Side-chain replacements in a minibinder against 5-formyltetrahydrofolate cyclo-ligase

The starting design was a 63-residue minibinder, with a leading loop and two helices resting against a 5-formyltetrahydrofolate cyclo-ligase from an unclassified Candidatus Omnitrophota bacterium. All structures and binding outcomes described here were predicted by a model rather than measured.

Target sequence: MRKTKGQIRKEILDKLNTQNREEILKKSETIKKKLFSLPEFKRAKFVMFYASQDREVNTEEMIDEAIKMGKKVALPCCSSLKTIVSKEITDRHRDLEKGTYGISEPRKCQKNIQPDKIDLIVVPGIAFDRKNRRIGRGKGYYDRFLGRLSRNKCSVGLAFDFQIVENLPKDSHDIPVSKVITNLTVQTR

Starting binder sequence: MSRSFSPGMTPRERMKEEILDLLRRAKNYTEIFGSENPSEETDKLVDSIMIKLYRLKEKVEAL

Backbone model:
Amino acid sequence: MRKTKGQIRKEILDKLNTQNREEILKKSETIKKKLFSLPEFKRAKFVMFYASQDREVNTEEMIDEAIKMGKKVALPCCSSLKTIVSKEITDRHRDLEKGTYGISEPRKCQKNIQPDKIDLIVVPGIAFDRKNRRIGRGKGYYDRFLGRLSRNKCSVGLAFDFQIVENLPKDSHDIPVSKVITNLTVQTR
Amino acid sequence: MSRSFSPGMTPRERMKEEILDLLRRAKNYTEIFGSENPSEETDKLVDSIMIKLYRLKEKVEAL
């Protein structure tokens, strides 16, 4: 019997809840080292990250270190049109505010960045499969955003090892990411 | 017992973390429900629940 997207989301979110903060940060540090070692990341001048929340792979140190290295950094915020708008930040503590449900997002005054300016995008997901297809929280924001990127842009999903599944359901036609990094592996499309 | 706790955590701190975990699970399941049952009515309900869960989480964290 094939699992639905909802069943996969529930199972993976339950597994995420079994990790304490120390485990999350240790694995996130390993994932950061793998990300920062990619040639695509080293070449990227403008990187978009997500602002991590809850038990997902933590991006706080990744953002801070990318800024310190002199890279330009953008983070998402959702517009009233249910789309992602990328905004540049230069200081994670100063330039972010709490948005809907307490999710950190760039302040409204931050500069909007057109997608073609971004060299590499770090993408969240609840699960990824062996073909780098992704399911998120179900609103399609990242799928629409990824569809707007030219195909020469590098997209990198971050996940813990247990977030990799064999195959996502047939009704998923999300744009696969270029790479998925876990605490164990780098999976290239 | 589905998660590990940091060494040296007091019983009060452990209970606080258990409450936060329940709120997080409620948030996650509410999001899944909304994703699988899209409608204007459901979206308003889900939004209302998500705001309340966030407020409760903040109150528990302040304890």
């Amino acid at each position: 019997m094939r699992k639905t997207k909802g069943q996969i989301r529930k199972e993976i979110l339950d597994k995420l809840n079994t990790q304490n903060r120390e485990e999350i940060l240790k694995k996130s540090e390993t994932i950061k080292k793998k990300l920062f070692s990619l040639p695509e990341f080293k070449r990227a001048k403008f990187v978009m990250f997500y602002a991590s929340q809850d038990r997902e792979v933590n991006t706080e140190e990744m953002i801070d270190e990318a800024i310190k290295m002199g890279k330009k950094v953008a983070l998402p915020c959702c517009s009233s049109l249910k789309t992602i708008v990328s905004k540049e930040i230069t200081d994670r503590h100063r330039d972010l505010e709490k948005g809907t449900y307490g999710i950190s997002e760039p302040r409204k005054c931050q500069k909007n960045i057109q997608p073609d300016k971004i060299d590499l995008i770090v993408v969240p997901g609840i699960a990824f499969d062996r073909k780098n297809r992704r399911i998120g929280r179900g609103k399609g924001y990242y799928d629409r955003f990824l569809g707007r990127l030219s195909r020469n842009k590098c997209s990198v999903g971050l996940a813990f090892d247990f977030q990799i599944v064999e195959n996502l359901p047939k009704d998923s036609h999300d744009i696969p990411v270029s790479k998925v990094i876990t605490n164990l592996t780098v999976q290239t499309r | 017992m589905s998660r590990s706790f940091s060494p040296g955590m007091t019983p009060r701190e452990r209970m606080k973390e258990e409450i936060l975990d329940l709120l997080r699970r409620a948030k996650n399941y509410t999001e899944i429900f909304g994703s699988e049952n899209p409608s204007e009515e459901t979206d308003k309900l889900v939004d209302s629940i998500m705001i309340k869960l966030y407020r409760l989480k903040e109150k528990v964290e302040a304890l």

The binder's first helix lay along a target helix bearing R9, K10, L13 and D14, and also reached target loops at D54, R55 and R137. Its second helix gathered D47, M50, I51 and Y54 around target Y101, while its leading loop touched target N20. Each trial altered the best design so far, called the parent sequence, and was compared with it. Replaced residues always belong to the binder, and the partners they touch belong to the target.

The first trial changed R to K at position 25, E to H at position 31 and G to L at position 34, all in the first helix. E31 had formed a salt bridge with target R137, R25 had grazed D14 and N17, and G34 had no consistent partner. The design ranked far worse, and the model could not place it reliably. Losing the salt bridge or putting bulk where glycine had been might have contributed, but the effects could not be separated.

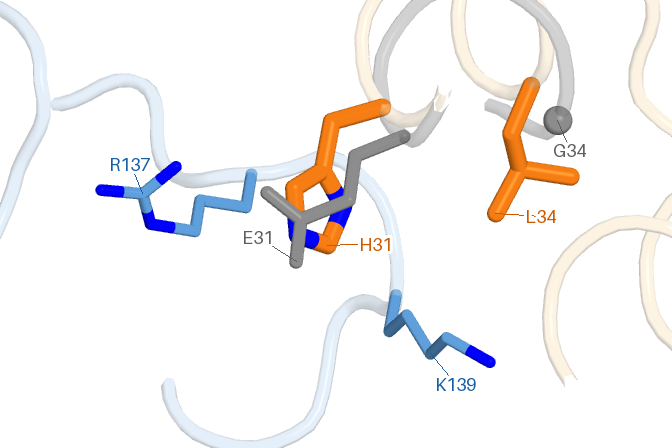
E to H at position 31 and G to L at position 34 near target R137 and K139, with old side chains in gray, new ones in orange and target residues in blue. These views use one predicted model apiece and draw its polar contacts as dashes; the discussion ignores those that don't recur across predictions.

Trial 2 made two replacements in the same helix, E to Y at position 17 and E to D at position 36. E17 had only brushed target R55, whereas E36 had hydrogen-bonded to the backbone of G6. The modelled interface deteriorated sharply, leaving no dependable pose. Aspartate is one carbon shorter than glutamate and may have fallen short of that backbone, though the tyrosine could also have been responsible.

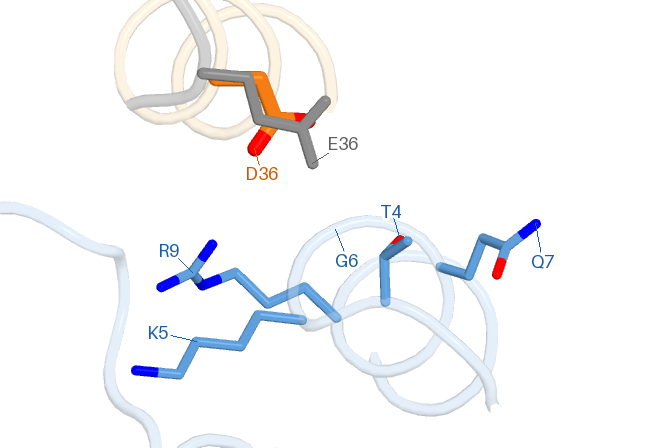
E to D at position 36, with target K5, G6, Q7 and R9.

Trial 3 combined Y to G at position 29, S to N at position 35 and D to V at position 47. Y29 had rested on target K10 and D14, hydrogen-bonding to the latter. S35 had sat against G138, and D47 had both packed and hydrogen-bonded with Y101. This variant ranked far worse and had no convincing placement. Glycine removed an aromatic surface and valine a hydrogen-bonding group, so both helices probably lost support.

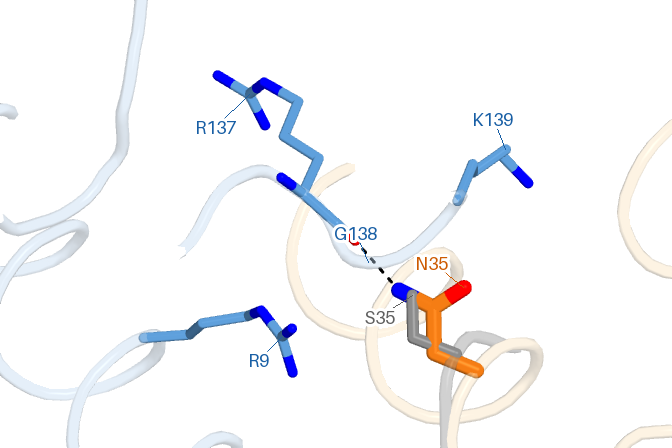
S to N at position 35, with target R9, R137, G138 and K139.

In trial 4, R to Y at position 3 accompanied D to W at position 47. The loop residue R3 had lightly touched target N17 and T18, and D47 had its hydrogen bond to Y101. The result ranked far worse, with the binder's position uncertain. Tryptophan may have been too large for the space beside Y101, although it was not tested alone.

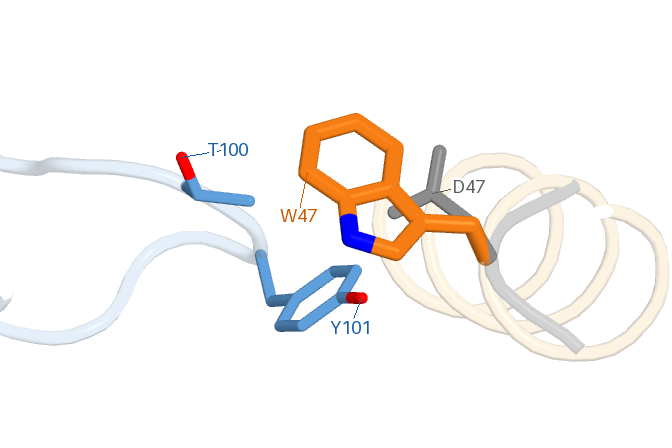
D to W at position 47, beside target T100 and Y101.

Trial 5 changed D to M at position 21, N to V at position 28 and G to E at position 34. D21 had been marginally in contact with target N17, N28 had leaned on L13, and G34 had no regular contact. The modelled interface deteriorated greatly, and no trustworthy pose emerged. Valine's branched side chain suits helices poorly, which offered one possible reason, and this was also another setback involving the loss of G34.

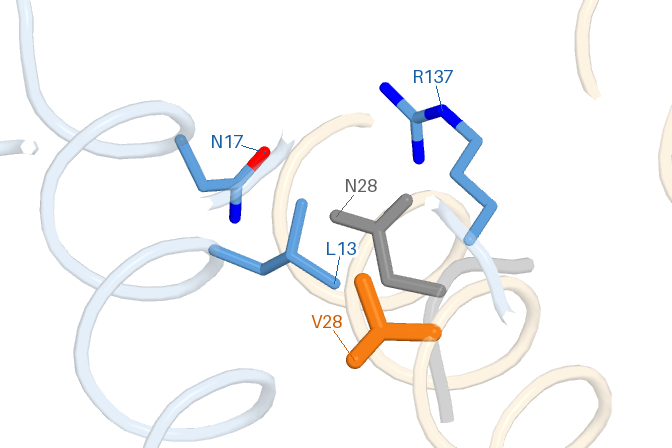
N to V at position 28, with target L13, N17 and R137.

Trial 6 introduced S to R at position 2, P to R at position 7 and D to E at position 47. In the loop, S2 and P7 had skimmed target T18 and E22 respectively, while D47 had engaged Y101. The design ranked worse. Neither arginine found a steady partner, and binder S4 lost its hydrogen bond to N20. E47 still packed against Y101 but made no hydrogen bond, suggesting that keeping the charge was not enough when the reach changed.

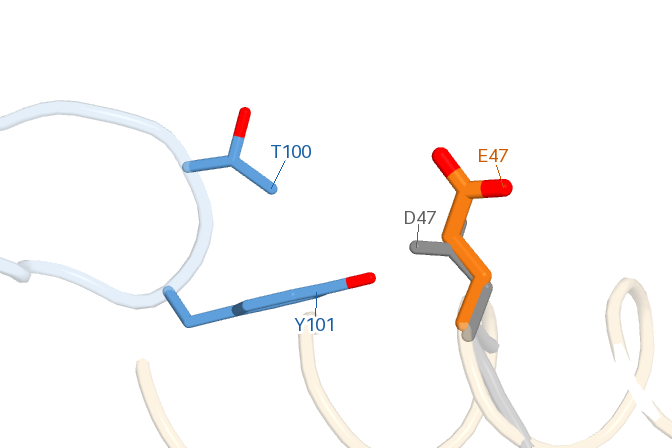
D to E at position 47, beside target T100 and Y101.

Trial 7 tested F to M at position 5, E to Q at position 31 and M to Q at position 50. F5 had grazed target N20, E31 had paired with R137, and M50 had lain against Y101. The ranking was essentially unchanged, and the starting design remained the parent sequence. M5 had no stable contact, but Q31 packed and hydrogen-bonded with R137, Q50 stayed on Y101, and binder D47 gained a salt bridge to K139. A negative charge at position 31 thus seemed dispensable, at least in this company.

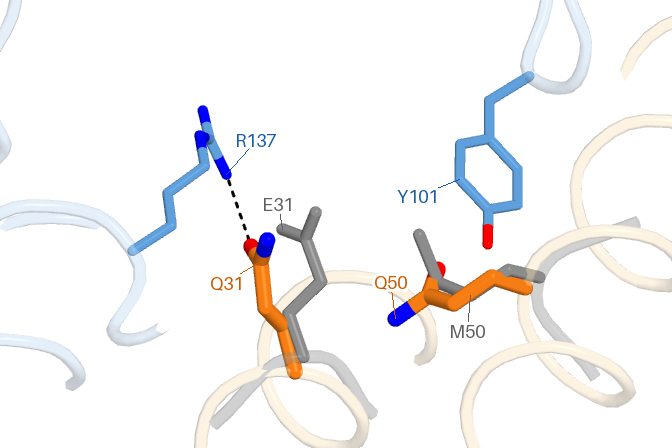
E to Q at position 31 and M to Q at position 50, with target Y101 and R137.

Trial 8 brought together R to H at position 3, D to Y at position 43 and Y to D at position 54. R3 had been at the edge of target N17 and T18, D43 had just reached K82, and Y54 had covered Y101 and G102. It ranked far worse, and the model settled on no reliable arrangement. Trading a broad ring for a small charged group plausibly undermined the packing around Y101, though the other replacements may have added to the damage.

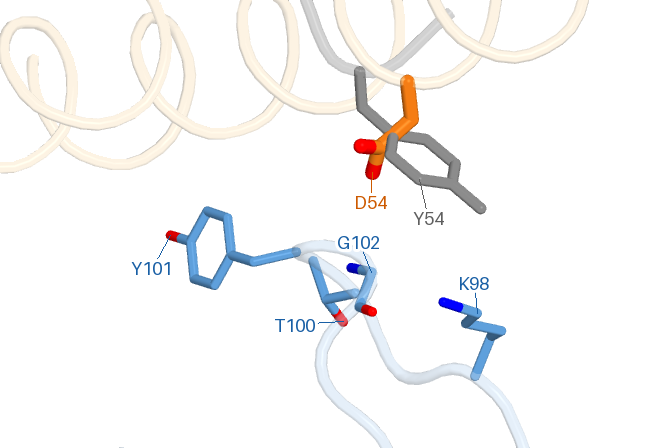
Y to D at position 54, with target K98, T100, Y101 and G102.

Trial 9 changed P to V at position 7, E to V at position 17 and R to L at position 25. All had been peripheral, with P7 near target E22, E17 near R55, and R25 near D14 and N17. The modelled interface deteriorated severely, and the pose became indeterminate. Such faint original contacts did not explain so large a loss.

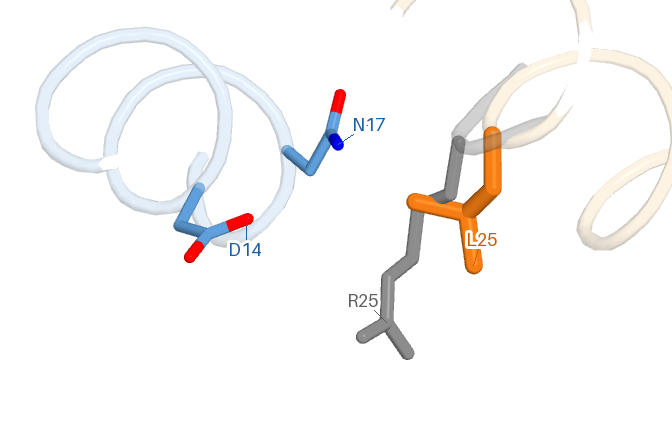
R to L at position 25, near target D14 and N17.

Trial 10 paired R to K at position 25 with N to D at position 28. R25 had brushed target D14 and N17, and N28 had packed against L13. The pair ranked worse. K25 only grazed N17 and binder S4 lost its bond to N20, although D28 kept the L13 contact and added a salt bridge to R137. A charge beside leucine may have been costly, and the new ion pair was evidently no guarantee of improvement.

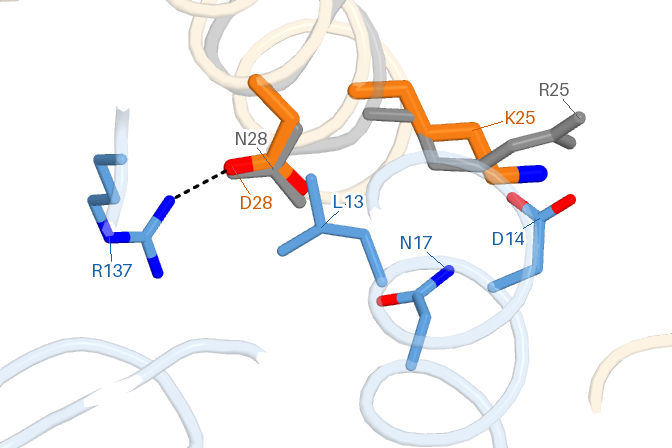
N to D at position 28 and R to K at position 25, with target L13, D14, N17 and R137.

Trial 11 made S to R at position 4 and D to H at position 47. S4 had hydrogen-bonded to target N20, and D47 to Y101. This design ranked better and became the parent sequence, carrying both replacements forward. R4 lay lightly along target residues N17 to N20, H47 kept both the packing and the hydrogen bond with Y101, and binder D43 gained a salt bridge to K139. Histidine may have suited the tyrosine by offering a compact ring that can also hydrogen-bond, but the credit belonged to the pair.

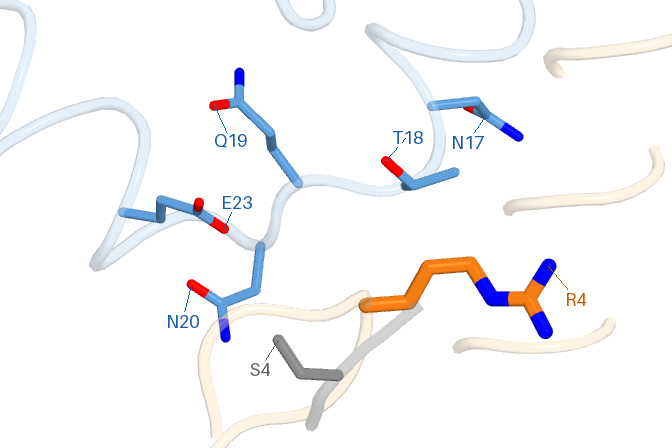
S to R at position 4, with target N17, T18, Q19, N20 and E23.

Trial 12 changed S to L at position 2 and D to S at position 21. In the parent sequence, S2 had scarcely touched target T18, and D21 had hydrogen-bonded to N17. The modelled interface improved, and both replacements were kept. L2 had no steady partner, while S21 bonded to N17 through its backbone as well as its side chain. Binder Y54 gained a hydrogen bond to K98, and D43 lost its bridge to K139. The smaller serine may have let the helix settle closer to N17.

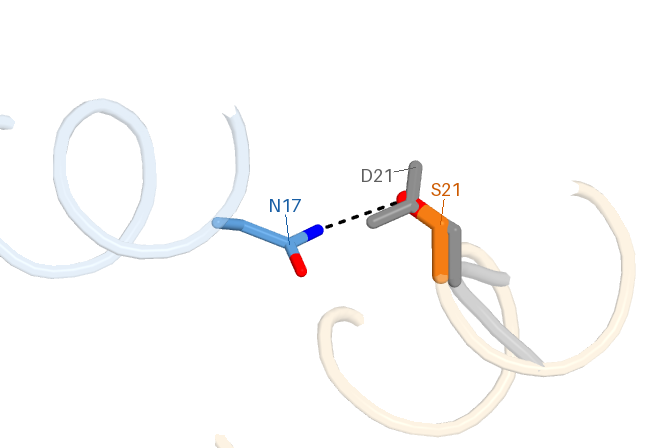
D to S at position 21, beside target N17.

Trial 13 combined E to G at position 17 with H to Q at position 47. By then E17 had formed a salt bridge with target R55, and H47 was packed and hydrogen-bonded against Y101. The variant ranked worse. G17 made no lasting contact, Q47 barely reached Y101, and binder Y54 lost its bond to K98. Each replacement gave up an interaction, and glycine may also have loosened the helix.

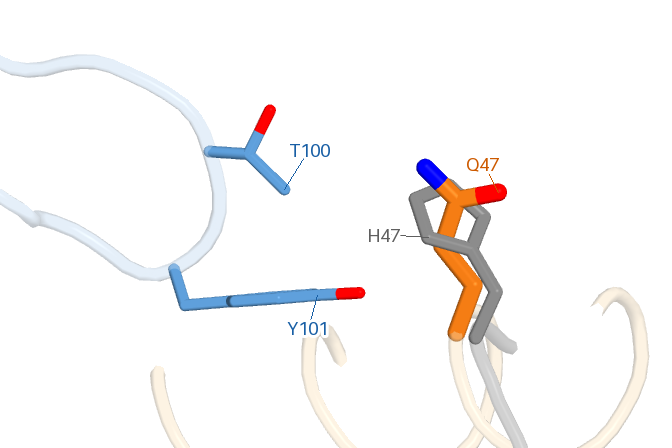
H to Q at position 47, beside target T100 and Y101.

Trial 14 introduced R to L at position 4, K to N at position 27 and E to L at position 31. R4 had packed on target T18, with a hydrogen bond between their backbones. K27 had bridged to D54 while sitting near the like charge of R137, and E31 had paired with that arginine. The design ranked better, and all three replacements entered the parent sequence. L4 retained the backbone bond, N27 had no regular partner, and L31 packed against R137. Binder L2 now lay on K15, T18 and Q19, while the E17 bridge to R55 and the Y54 bond to K98 disappeared. Added nonpolar packing and relief of repulsion near R137 may together have outweighed the lost salt bridges.

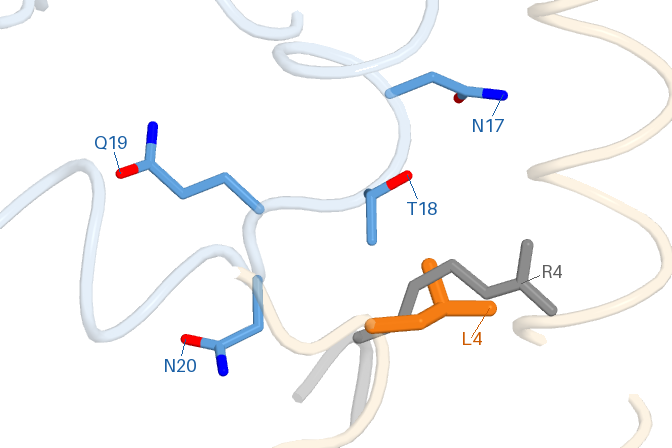
R to L at position 4, with target N17, T18, Q19 and N20.

Trial 15 changed F to L at position 5 and Y to L at position 54. The backbone of F5 had hydrogen-bonded to target N20, and Y54 had rested on Y101 and G102. The modelled interface deteriorated markedly. L54 kept the same partners, but L5 only brushed N20, and binder L2 came away from K15, T18 and Q19. New packing of binder L4 on T18 and salt bridges from R3 to E23 and R25 to D14 did not compensate. A shifted loop was one likely cause, and leucine may also have covered Y101 less well than a ring.

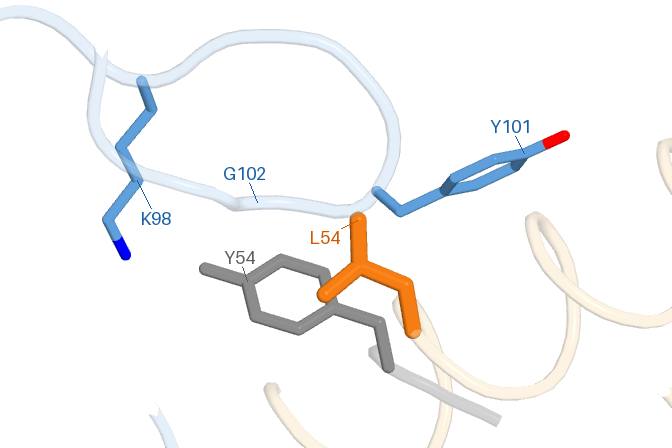
Y to L at position 54, with target K98, Y101 and G102.

Trial 16 altered the loop with L to E at position 4 and S to N at position 6. L4 had shared a backbone hydrogen bond with target T18, and S6 had lightly touched N20 and E22. It ranked far worse. E4 had no consistent contact, N6 only grazed E22, and binder L2 lost its packing. Since serine, arginine and leucine had all been accommodated at position 4, a negative charge there may have displaced the loop, although the asparagine could not be ruled out.

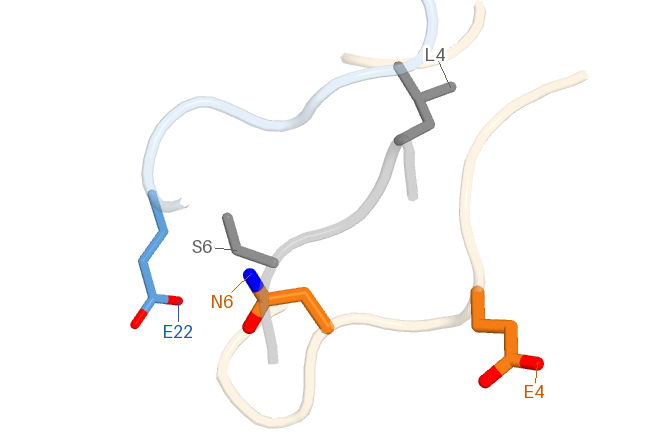
L to E at position 4 and S to N at position 6 near target E22, with the old binder laid onto the new pose.

Trial 17 made Y to T at position 29 and E to W at position 36. Y29 had packed on target K10 and D14 and hydrogen-bonded to D14, and E36 had bonded to the backbone of G6. The modelled interface deteriorated substantially. T29 found no steady partner, W36 rested on G6 without the hydrogen bond, and binder L31 left R137. Threonine was probably too short to stand in for tyrosine, and tryptophan could not accept a hydrogen bond as the carboxylate had.

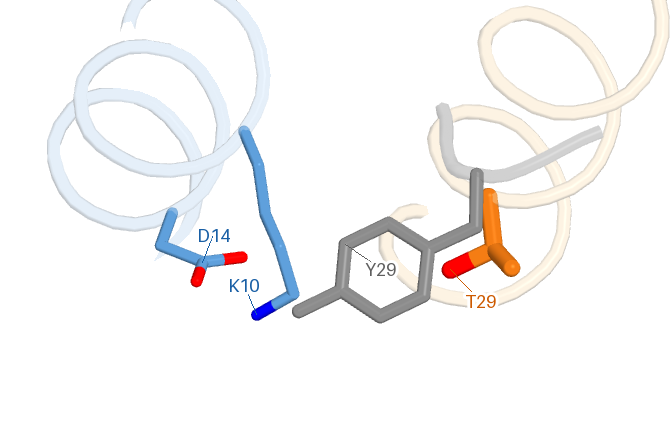
Y to T at position 29, near target K10 and D14.

The best design overall came from trial 14 and carried L2, L4, S21, N27, L31 and H47. It ranked far better than the start, with a confidently predicted interface.

Final binder sequence: MLRLFSPGMTPRERMKEEILSLLRRANNYTLIFGSENPSEETDKLVHSIMIKLYRLKEKVEAL

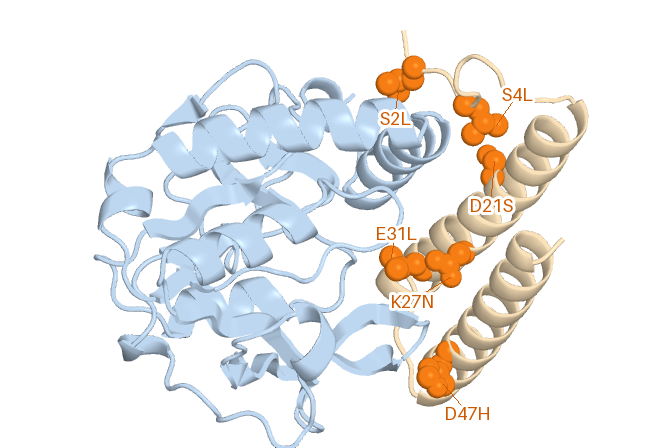
The whole final complex, with the target in pale blue, the binder in pale orange and side chains that differ from the start as orange spheres.

For this target, the predictions favored a binder that held three regions together, although the grouped replacements left each single preference an inference. In the leading loop, they favored leucine at position 2, packed on target K15, T18, Q19 and F162, and a backbone at positions 3 to 5 placed to hydrogen-bond with T18 and N20. Along the first helix, they favored small polar S21 and long R24 bonding to target N17, neutral N28 on L13, and nonpolar I32 across R9, K10 and L13. Aromatic Y29 served target K10 and D14, E36 reached the G6 backbone, and leucine at position 31 could lie against R137 without a countercharge. On the second helix, they favored surrounding target Y101 with a hydrogen-bonding histidine at position 47, packing side chains at 50 and 51, and tyrosine at 54, with D43 pairing with target K139 nearby.

The predictions disfavored designs that shrank Y29 or Y54, replaced G34 or E36, put an acid at position 4, or gave up the hydrogen bond from position 47 to target Y101. Extra salt bridges did not make up for lost packing and backbone contacts.